Designing a nanobody against a DoxX family protein

The target, a DoxX family protein: MALGSSLLRTVGRMATAPIFIIGGYGALTKPGGRVQMAAPTLEKIREYVPVLPDDDELLVRINGGIQLAAGTTLLLGIKPRLSALALAGSLIPTTLAGHAFWEDEEPEASAQKMQFAKNLAALGGLLVIVGTEDTRHAIAKAADKAARKAEKRGFREGKDAVREAQRS

The starting nanobody, numbered sequentially along its chain: QVQLVESGGGLVQAGGSLRLSCGASGTDFSVESMGWYRQASGKQRELVASIFDDGITNYADSVKGRFTISRDNAKNTVYLQMNSLKPEDTAVYYCKAFISSFLYFGTYWGQGTQVTVSS

Predicted structure:
Amino acid sequence: MALGSSLLRTVGRMATAPIFIIGGYGALTKPGGRVQMAAPTLEKIREYVPVLPDDDELLVRINGGIQLAAGTTLLLGIKPRLSALALAGSLIPTTLAGHAFWEDEEPEASAQKMQFAKNLAALGGLLVIVGTEDTRHAIAKAADKAARKAEKRGFREGKDAVREAQRS
Amino acid sequence: QVQLVESGGGLVQAGGSLRLSCGASGTDFSVESMGWYRQASGKQRELVASIFDDGITNYADSVKGRFTISRDNAKNTVYLQMNSLKPEDTAVYYCKAFISSFLYFGTYWGQGTQVTVSS
């Protein structure tokens, strides 16, 4: 990755990754209250994906592990599109597990809405990363294809030039 | 596990006072807000008072001027000072906490403590 031309993308990934690393580490090593809060959401998910184990603590730890691992790879710039997709996939159920604000009355709902909005902002940042890296990936493939065509054309033109030179 | 433990309930004569406490344990998460709800027999649970970590408080109209909510952030404990109690304050009082840590958040409830105000 060219550092000078991509400084903003690098800074953006570096700014986005820490919350997943810290939050993921906590969920992996100290699942605690996260298990209590996730249980109803995990029960609903198992209705649609019954192969998931009936072990809420394990699922919270796995989710934390994904966040820690993909947050770290995102920070380091290793497969940033895949990292951001994994984080987005993990963040959605994490946020739904904490969905208390639509069941509460003001004024308590305000704090819950704020946390939900912060998670949505984090999700938005991940999606922008995916979109930007998709565009760069597509441009790189098009450039490689164009370079191969130019090389093939130059080879053909060189053969034609040699053939013409041999006529004299 | 996160646990909310209420204490301080009991039987009191009208005009009397009680002080409820609720401690949050089993977490090193930030306790964003804590509050008290009550549910009288046969009625829906209603907000009594809440307090945010920055000290902003909210009260139901029926308890303003009589009840005072406060918190000790170092102990993750919320208190409800209930003065000038009336028989209609009779209910089970539940502690509620909103707790967050980075991307993870949720609402937790205590088991409840009975407050009975005799006339």
């Amino acid at each position: 990755m060219a550092l000078g031309s991509s400084l903003l993308r690098t800074v953006g990934r570096m700014a986005t990754a820490p919350i997943f690393i810290i939050g993921g580490y906590g969920a992996l090593t100290k699942p605690g209250g996260r298990v209590q809060m996730a249980a109803p959401t995990l029960e609903k998910i198992r209705e649609y994906v019954p192969v998931l184990p009936d072990d809420d603590e394990l699922l919270v730890r796995i989710n934390g592990g994904i966040q820690l691992a993909a947050g770290t790879t995102l920070l380091l710039g290793i497969k940033p599109r895949l990292s951001a997709l994994a984080l987005a996939g993990s963040l959605i159920p994490t946020t739904l597990a904490g969905h208390a604000f639509w069941e509460d009355e003001e004024p308590e709902a305000s704090a819950q809405k704020m946390q939900f909005a912060k998670n949505l902002a984090a999700l938005g940042g991940l999606l922008v990363i995916v979109g930007t890296e998709d565009t760069r990936h597509a441009i790189a493939k098009a450039a490689d294809k164009a370079a191969r065509k130019a090389e093939k054309r130059g080879f053909r033109e060189g053969k034609d030039a040699v053939r013409e030179a041999q006529r004299s | 596990q996160v646990q909310l433990v209420e204490s301080g309930g009991g039987l009191v004569q009208a005009g009397g006072s009680l002080r409820l406490s609720c401690g949050a344990s089993g977490t090193d998460f930030s306790v964003e807000s804590m509050g008290w709800y009550r549910q009288a027999s046969g009625k829906q649970r209603e907000l009594v008072a809440s307090i945010f970590d920055d000290g902003i408080t909210n009260y139901a109209d029926s308890v303003k001027g009589r009840f005072t909510i406060s918190r000790d952030n170092a102990k993750n404990t919320v208190y409800l000072q209930m003065n000038s109690l009336k028989p209609e304050d009779t209910a089970v009082y539940y502690c509620k906490a909103f707790i967050s840590s980075f991307l993870y958040f949720g609402t937790y409830w205590g088991q409840g403590t009975q407050v009975t105000v005799s006339s």

All structures and changes in binding described here are computed predictions, not measurements.

1. Would Ser33→Trp make the nanobody bind any differently? Yes, it is predicted to bind more strongly, and becomes the running best. In CDR1, serine makes no steady contact, whereas tryptophan lies against the target's Asp104 and Glu108 and hydrogen-bonds to the Glu108 backbone. The broad ring probably fills unused space, outweighing losses such as binder Lys96's salt bridge to that glutamate.

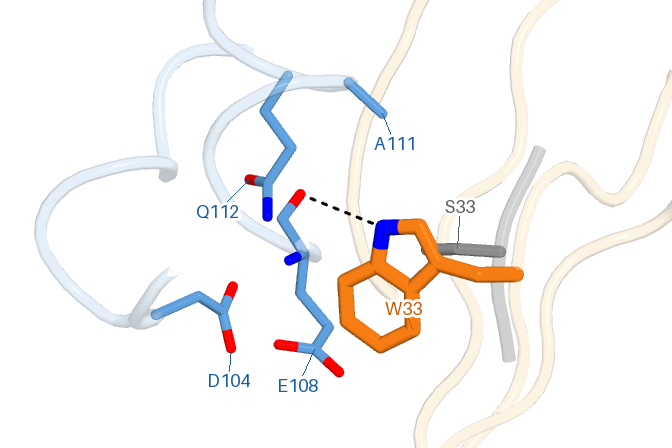
Ser33→Trp beside target Asp104 and Glu108, with the old side chain gray, the new one orange and target residues blue. In every panel, a dashed line is a polar contact in that particular model; some don't hold up in repeat predictions, and the text doesn't count them.

2. Would Phe105→Tyr make a stronger or a weaker candidate? Neither; predicted binding is about equal, so the running best stands. The added hydroxyl lets this CDR3 residue hydrogen-bond to the target's Thr95 backbone, but packing against Thr95 and Phe116 is lost. The effects may cancel.

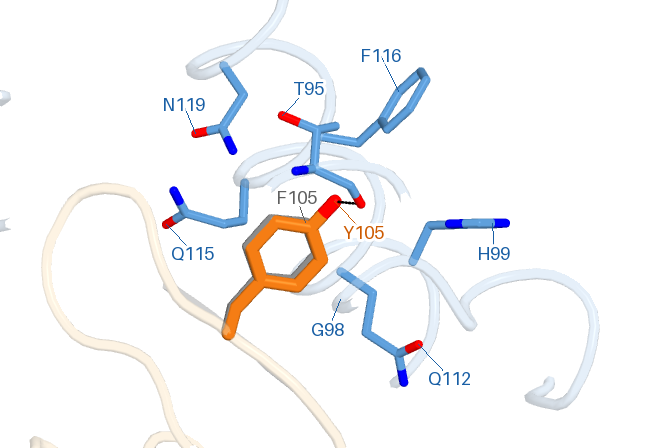
Phe105→Tyr among target Thr95, Gly98, Gln115 and Phe116.

3. What is Trp33→Arg/Phe98→Thr likely to do to binding? It is expected to diminish it greatly, and is dropped. The pair removes rings that cover the target's Asp104, Glu108, Ala111 and Gln112. Lost packing is a plausible cause, but the variant cannot be placed reliably, so its contacts are unknown.

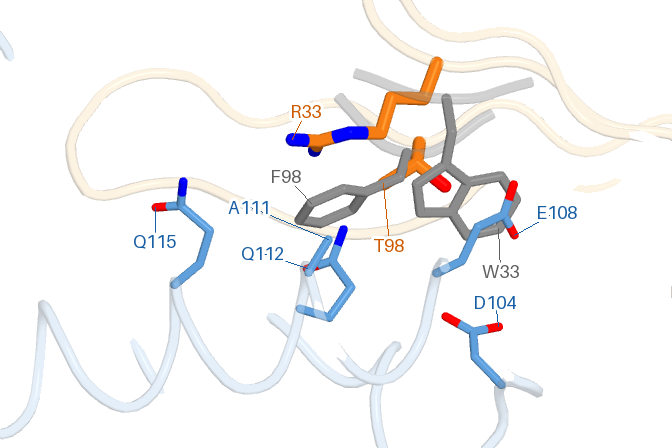
Trp33→Arg/Phe98→Thr near target Asp104, Glu108, Ala111 and Gln112.

4. What does Asn58→Arg/Ser100→Phe/Gly106→Leu do to binding? It severely impairs predicted binding and is discarded. Binder Asn58 contacts the target's Pro107 and Glu108, while Ser100 and Gly106 in CDR3 only graze the surface. The bulkier replacements may not fit, though no trustworthy pose is available to show why.

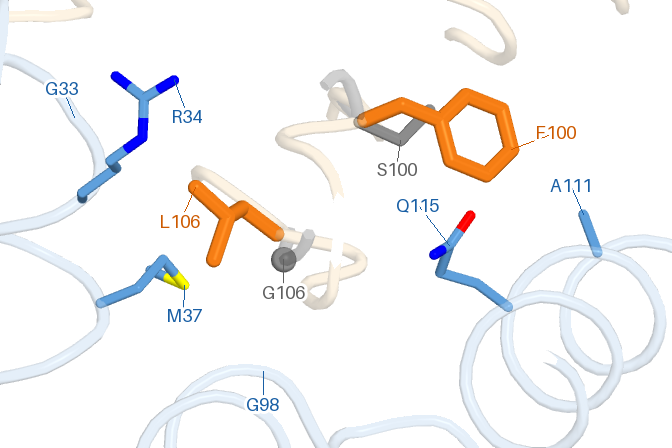
Gly106→Leu and Ser100→Phe, laid onto the earlier design's pose, near target Met37, Gly98 and Gln115.

5. Does binding get worse or better with Phe105→Tyr/Thr107→Ser/Tyr108→Phe? Better, by prediction, and all three CDR3 substitutions are kept. Tyr105 again bonds to the target's Thr95 backbone. Where threonine made only glancing contact, Ser107 meets target His99 and hydrogen-bonds to Glu108 and Gln112. Phe108 gives up a bond to target Gly33 but stays against Gln36 and Met37. Since Tyr105 alone was neutral, the gain probably involves the other substitutions or the combination.

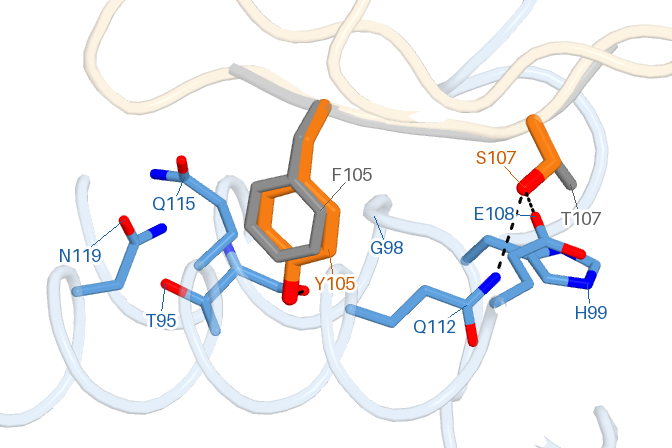
Phe105→Tyr and Thr107→Ser with target Thr95, His99, Glu108 and Gln112.

6. Is Asp28→Gln/Tyr104→Phe/Tyr105→Phe worth making? Probably not; binding is predicted to fall, and the running best stays. Neutralizing Asp28 in CDR1 ends its salt bridge with target Arg34. Removing the CDR3 hydroxyls costs hydrogen bonds to the target's Asn63, Gln67 and Thr95 backbone. These polar losses probably matter, though their shares cannot be separated.

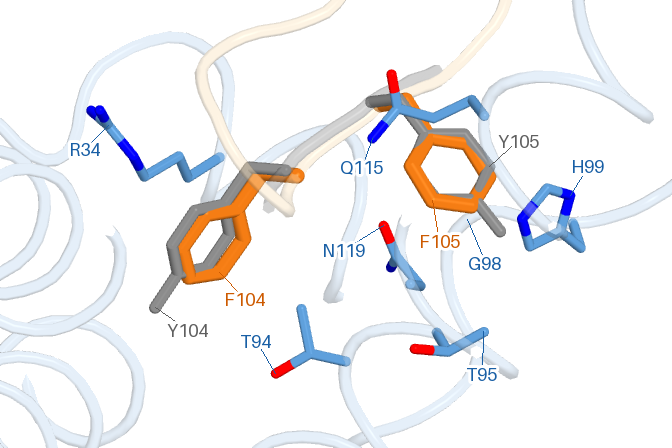
Tyr104→Phe and Tyr105→Phe beside target Arg34, Thr94 and Thr95.

7. Would Phe98→Tyr bind any differently from the running best? Yes, more weakly in the prediction, so phenylalanine remains. This CDR3 ring still rests on the target's Glu108, Ala111 and Gln112 but loses Gln115. The hydroxyl finds no hydrogen bond on the target, suggesting that a nonpolar ring suits the spot better.

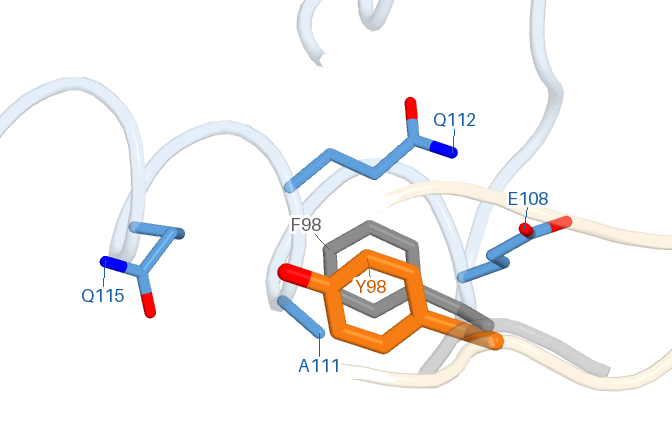
Phe98→Tyr against target Glu108, Ala111, Gln112 and Gln115.

8. Would Asn58→Phe be a stronger or a weaker candidate? Neither; it is modelled as roughly equivalent and is not kept. Either side chain at this CDR2 position leans on target Pro107. The ring reaches nothing new, and binder Trp33 loses its own contact with that proline.

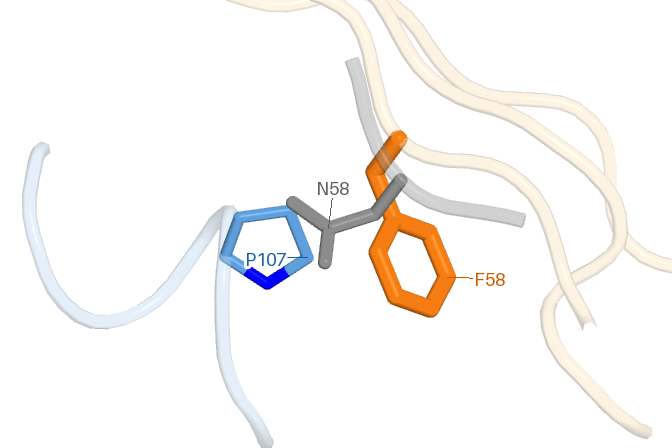
Asn58→Phe beside target Pro107.

9. What is Ser50→Ile/Phe108→Met likely to do? It is expected to weaken binding, and is set aside. In CDR2, serine only brushes target Pro107, while isoleucine puts a nonpolar group against charged Glu108. Met108 in the binder keeps target Gln36 but loses Met37, and the binder's N-terminus lets go of Gln36. Either substitution could be responsible.

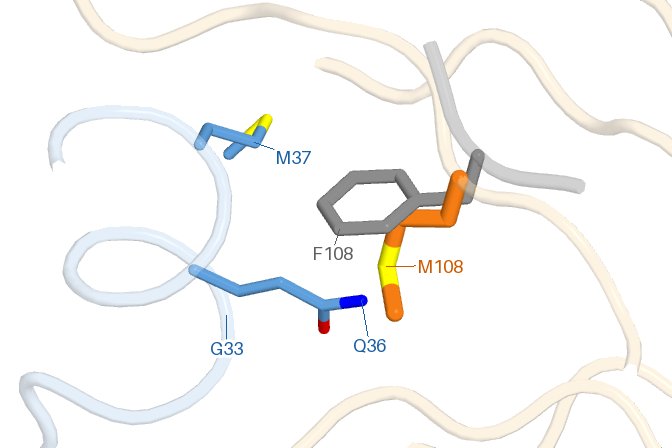
Phe108→Met near target Gly33, Gln36 and Met37.

10. How does Tyr105→Ser/Ser107→Arg/Phe108→Tyr affect binding? Computed binding drops sharply, leaving the running best unchanged. Ser105 hydrogen-bonds to the target's Gly98, His99 and Gln112, Arg107 trades serine's bonds for a salt bridge with target Asp104, and Tyr108 regains the bond to target Gly33. These polar contacts apparently cannot replace what is lost, including ring packing against target Gly98 and Gln115.

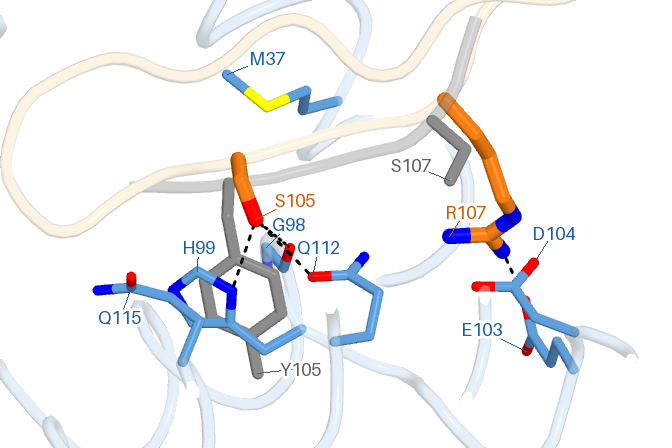
Tyr105→Ser and Ser107→Arg among target Gly98, His99, Asp104 and Gln112.

11. Does binding get worse or better with Tyr105→Lys/Gly106→Leu? Much worse, the prediction says, so neither is retained. Lysine loses tyrosine's bond to target Thr95 and sits near the like-charged Lys118. Leucine presses on target Arg34 and Met37 where glycine made little contact, and the binder shifts position. Repulsion and crowding may both contribute.

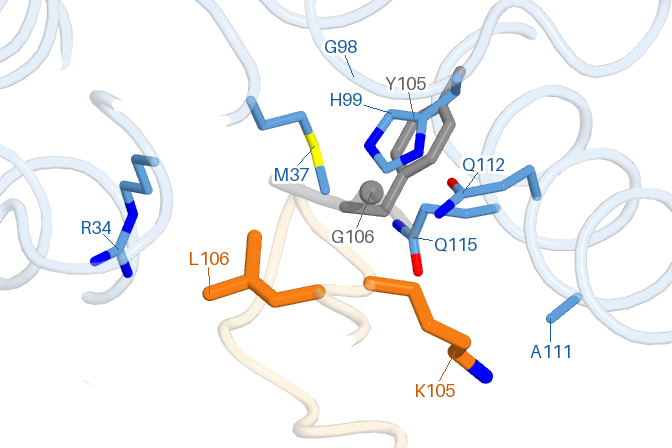
Tyr105→Lys/Gly106→Leu with target Arg34, Met37, Ala111 and Gln115.

12. Is Lys96→Arg worth it? Probably not; weaker binding is predicted, and lysine stays. Arginine preserves this CDR3 position's salt bridges to the target's Asp104 and Glu108, but neither it nor binder Phe98 now packs against that glutamate. Shape seems to matter here as well as charge.

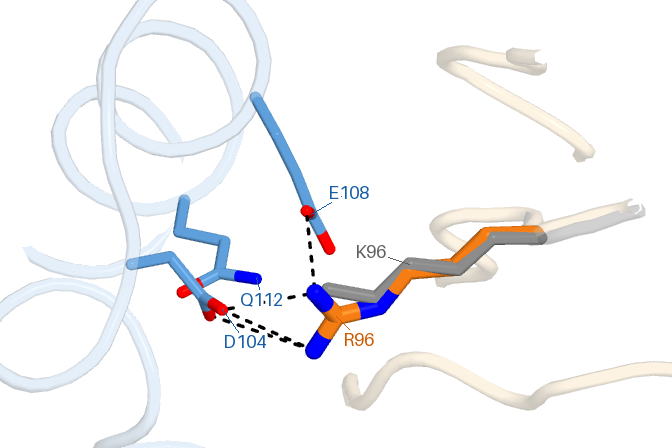
Lys96→Arg beside target Asp104, Glu108 and Gln112.

13. Would Tyr105→Glu/Gly106→Ala/Phe108→Leu change binding relative to the running best? Yes, it is modelled as far weaker and goes no further. Glutamate contacts target His99 instead of Thr95, Gly98 and Gln115. Alanine reaches target Met37, but leucine loses it and only skims Gln36. Removing both rings probably sacrifices too much packing.

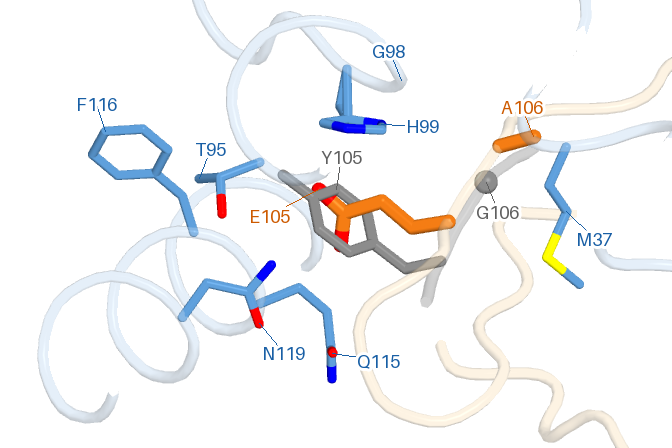
Tyr105→Glu and Gly106→Ala near target Met37, Thr95, Gly98 and His99.

14. Would Ser100→Thr/Leu103→Phe be a stronger or a weaker candidate? Stronger, as computed, and this step gives a new running best. Threonine settles against target Gln115, which serine scarcely reached. Phenylalanine keeps leucine's contacts with the target's Ile19, Phe20 and Leu91 and its backbone bond to Asn119, and adds packing against Asn119 and Ala122. Filling this largely hydrophobic patch may help, although either CDR3 substitution could supply the gain.

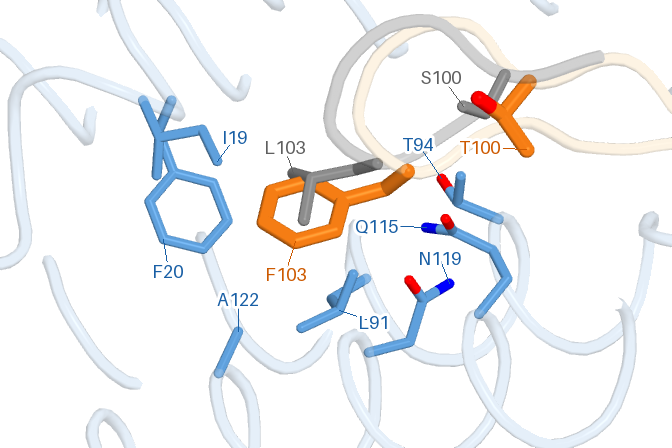
Ser100→Thr/Leu103→Phe among target Ile19, Phe20, Leu91, Gln115 and Ala122.

15. What is Ser50→Asn likely to do to binding? It is predicted to diminish it, so serine stays. Asparagine adds a hydrogen bond to target Glu108, but the binder's Trp33 and Leu47 come off target Pro107, and its Phe52 leaves target Ala111. As with isoleucine in step 9, a larger residue may disturb its neighbors' packing.

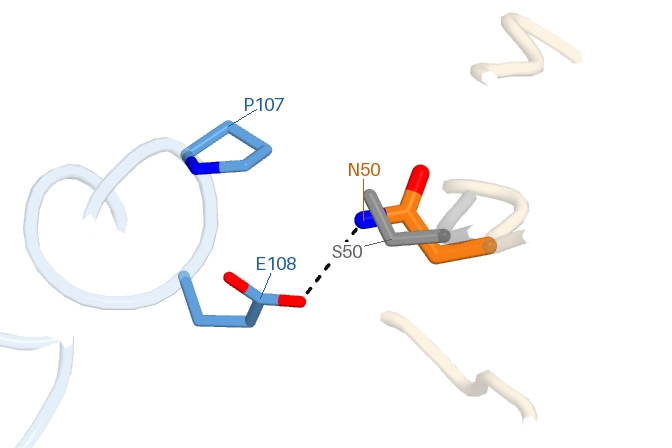
Ser50→Asn beside target Pro107 and Glu108.

The best design overall comes from step 14 and is predicted to bind far better than the start, with a confidently modelled interface. It carries Ser33→Trp/Ser100→Thr/Leu103→Phe/Phe105→Tyr/Thr107→Ser/Tyr108→Phe.

Its sequence: QVQLVESGGGLVQAGGSLRLSCGASGTDFSVEWMGWYRQASGKQRELVASIFDDGITNYADSVKGRFTISRDNAKNTVYLQMNSLKPEDTAVYYCKAFITSFFYYGSFWGQGTQVTVSS

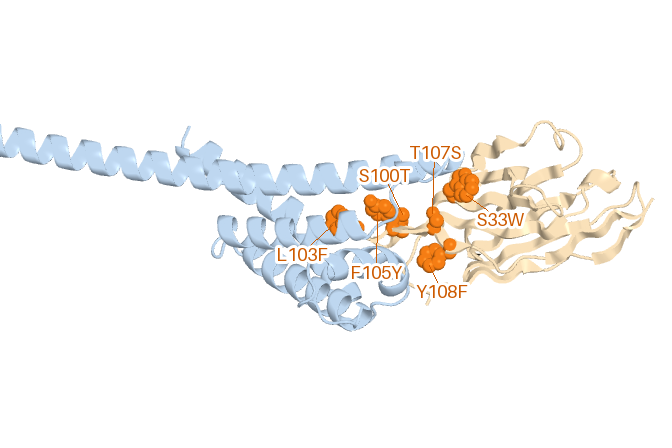
The final complex, with the target pale blue, the binder pale orange and side chains that differ from the start as orange spheres.

What does this target want from a binder? The predictions favor an aromatic CDR3 spread across its helices: binder Phe102 and Phe103 on the hydrophobic patch around target Ile19, Tyr104 and Tyr105 bonding to target Asn63 and Thr95, and Phe108 against target Gln36 and Met37. Around the target's Glu108, they favor the binder's Trp33 and Phe98 for packing, Lys96 for salt bridges and a small, polar Ser107 for hydrogen bonds, with Thr100 nearby on target Gln115.

They disfavor enlarging binder Ser50, adding a hydroxyl to Phe98 or exchanging Lys96 for arginine. Variants that enlarge Gly106 or remove the ring at binder position 105 are all predicted to fare far worse, although those substitutions appear only alongside others.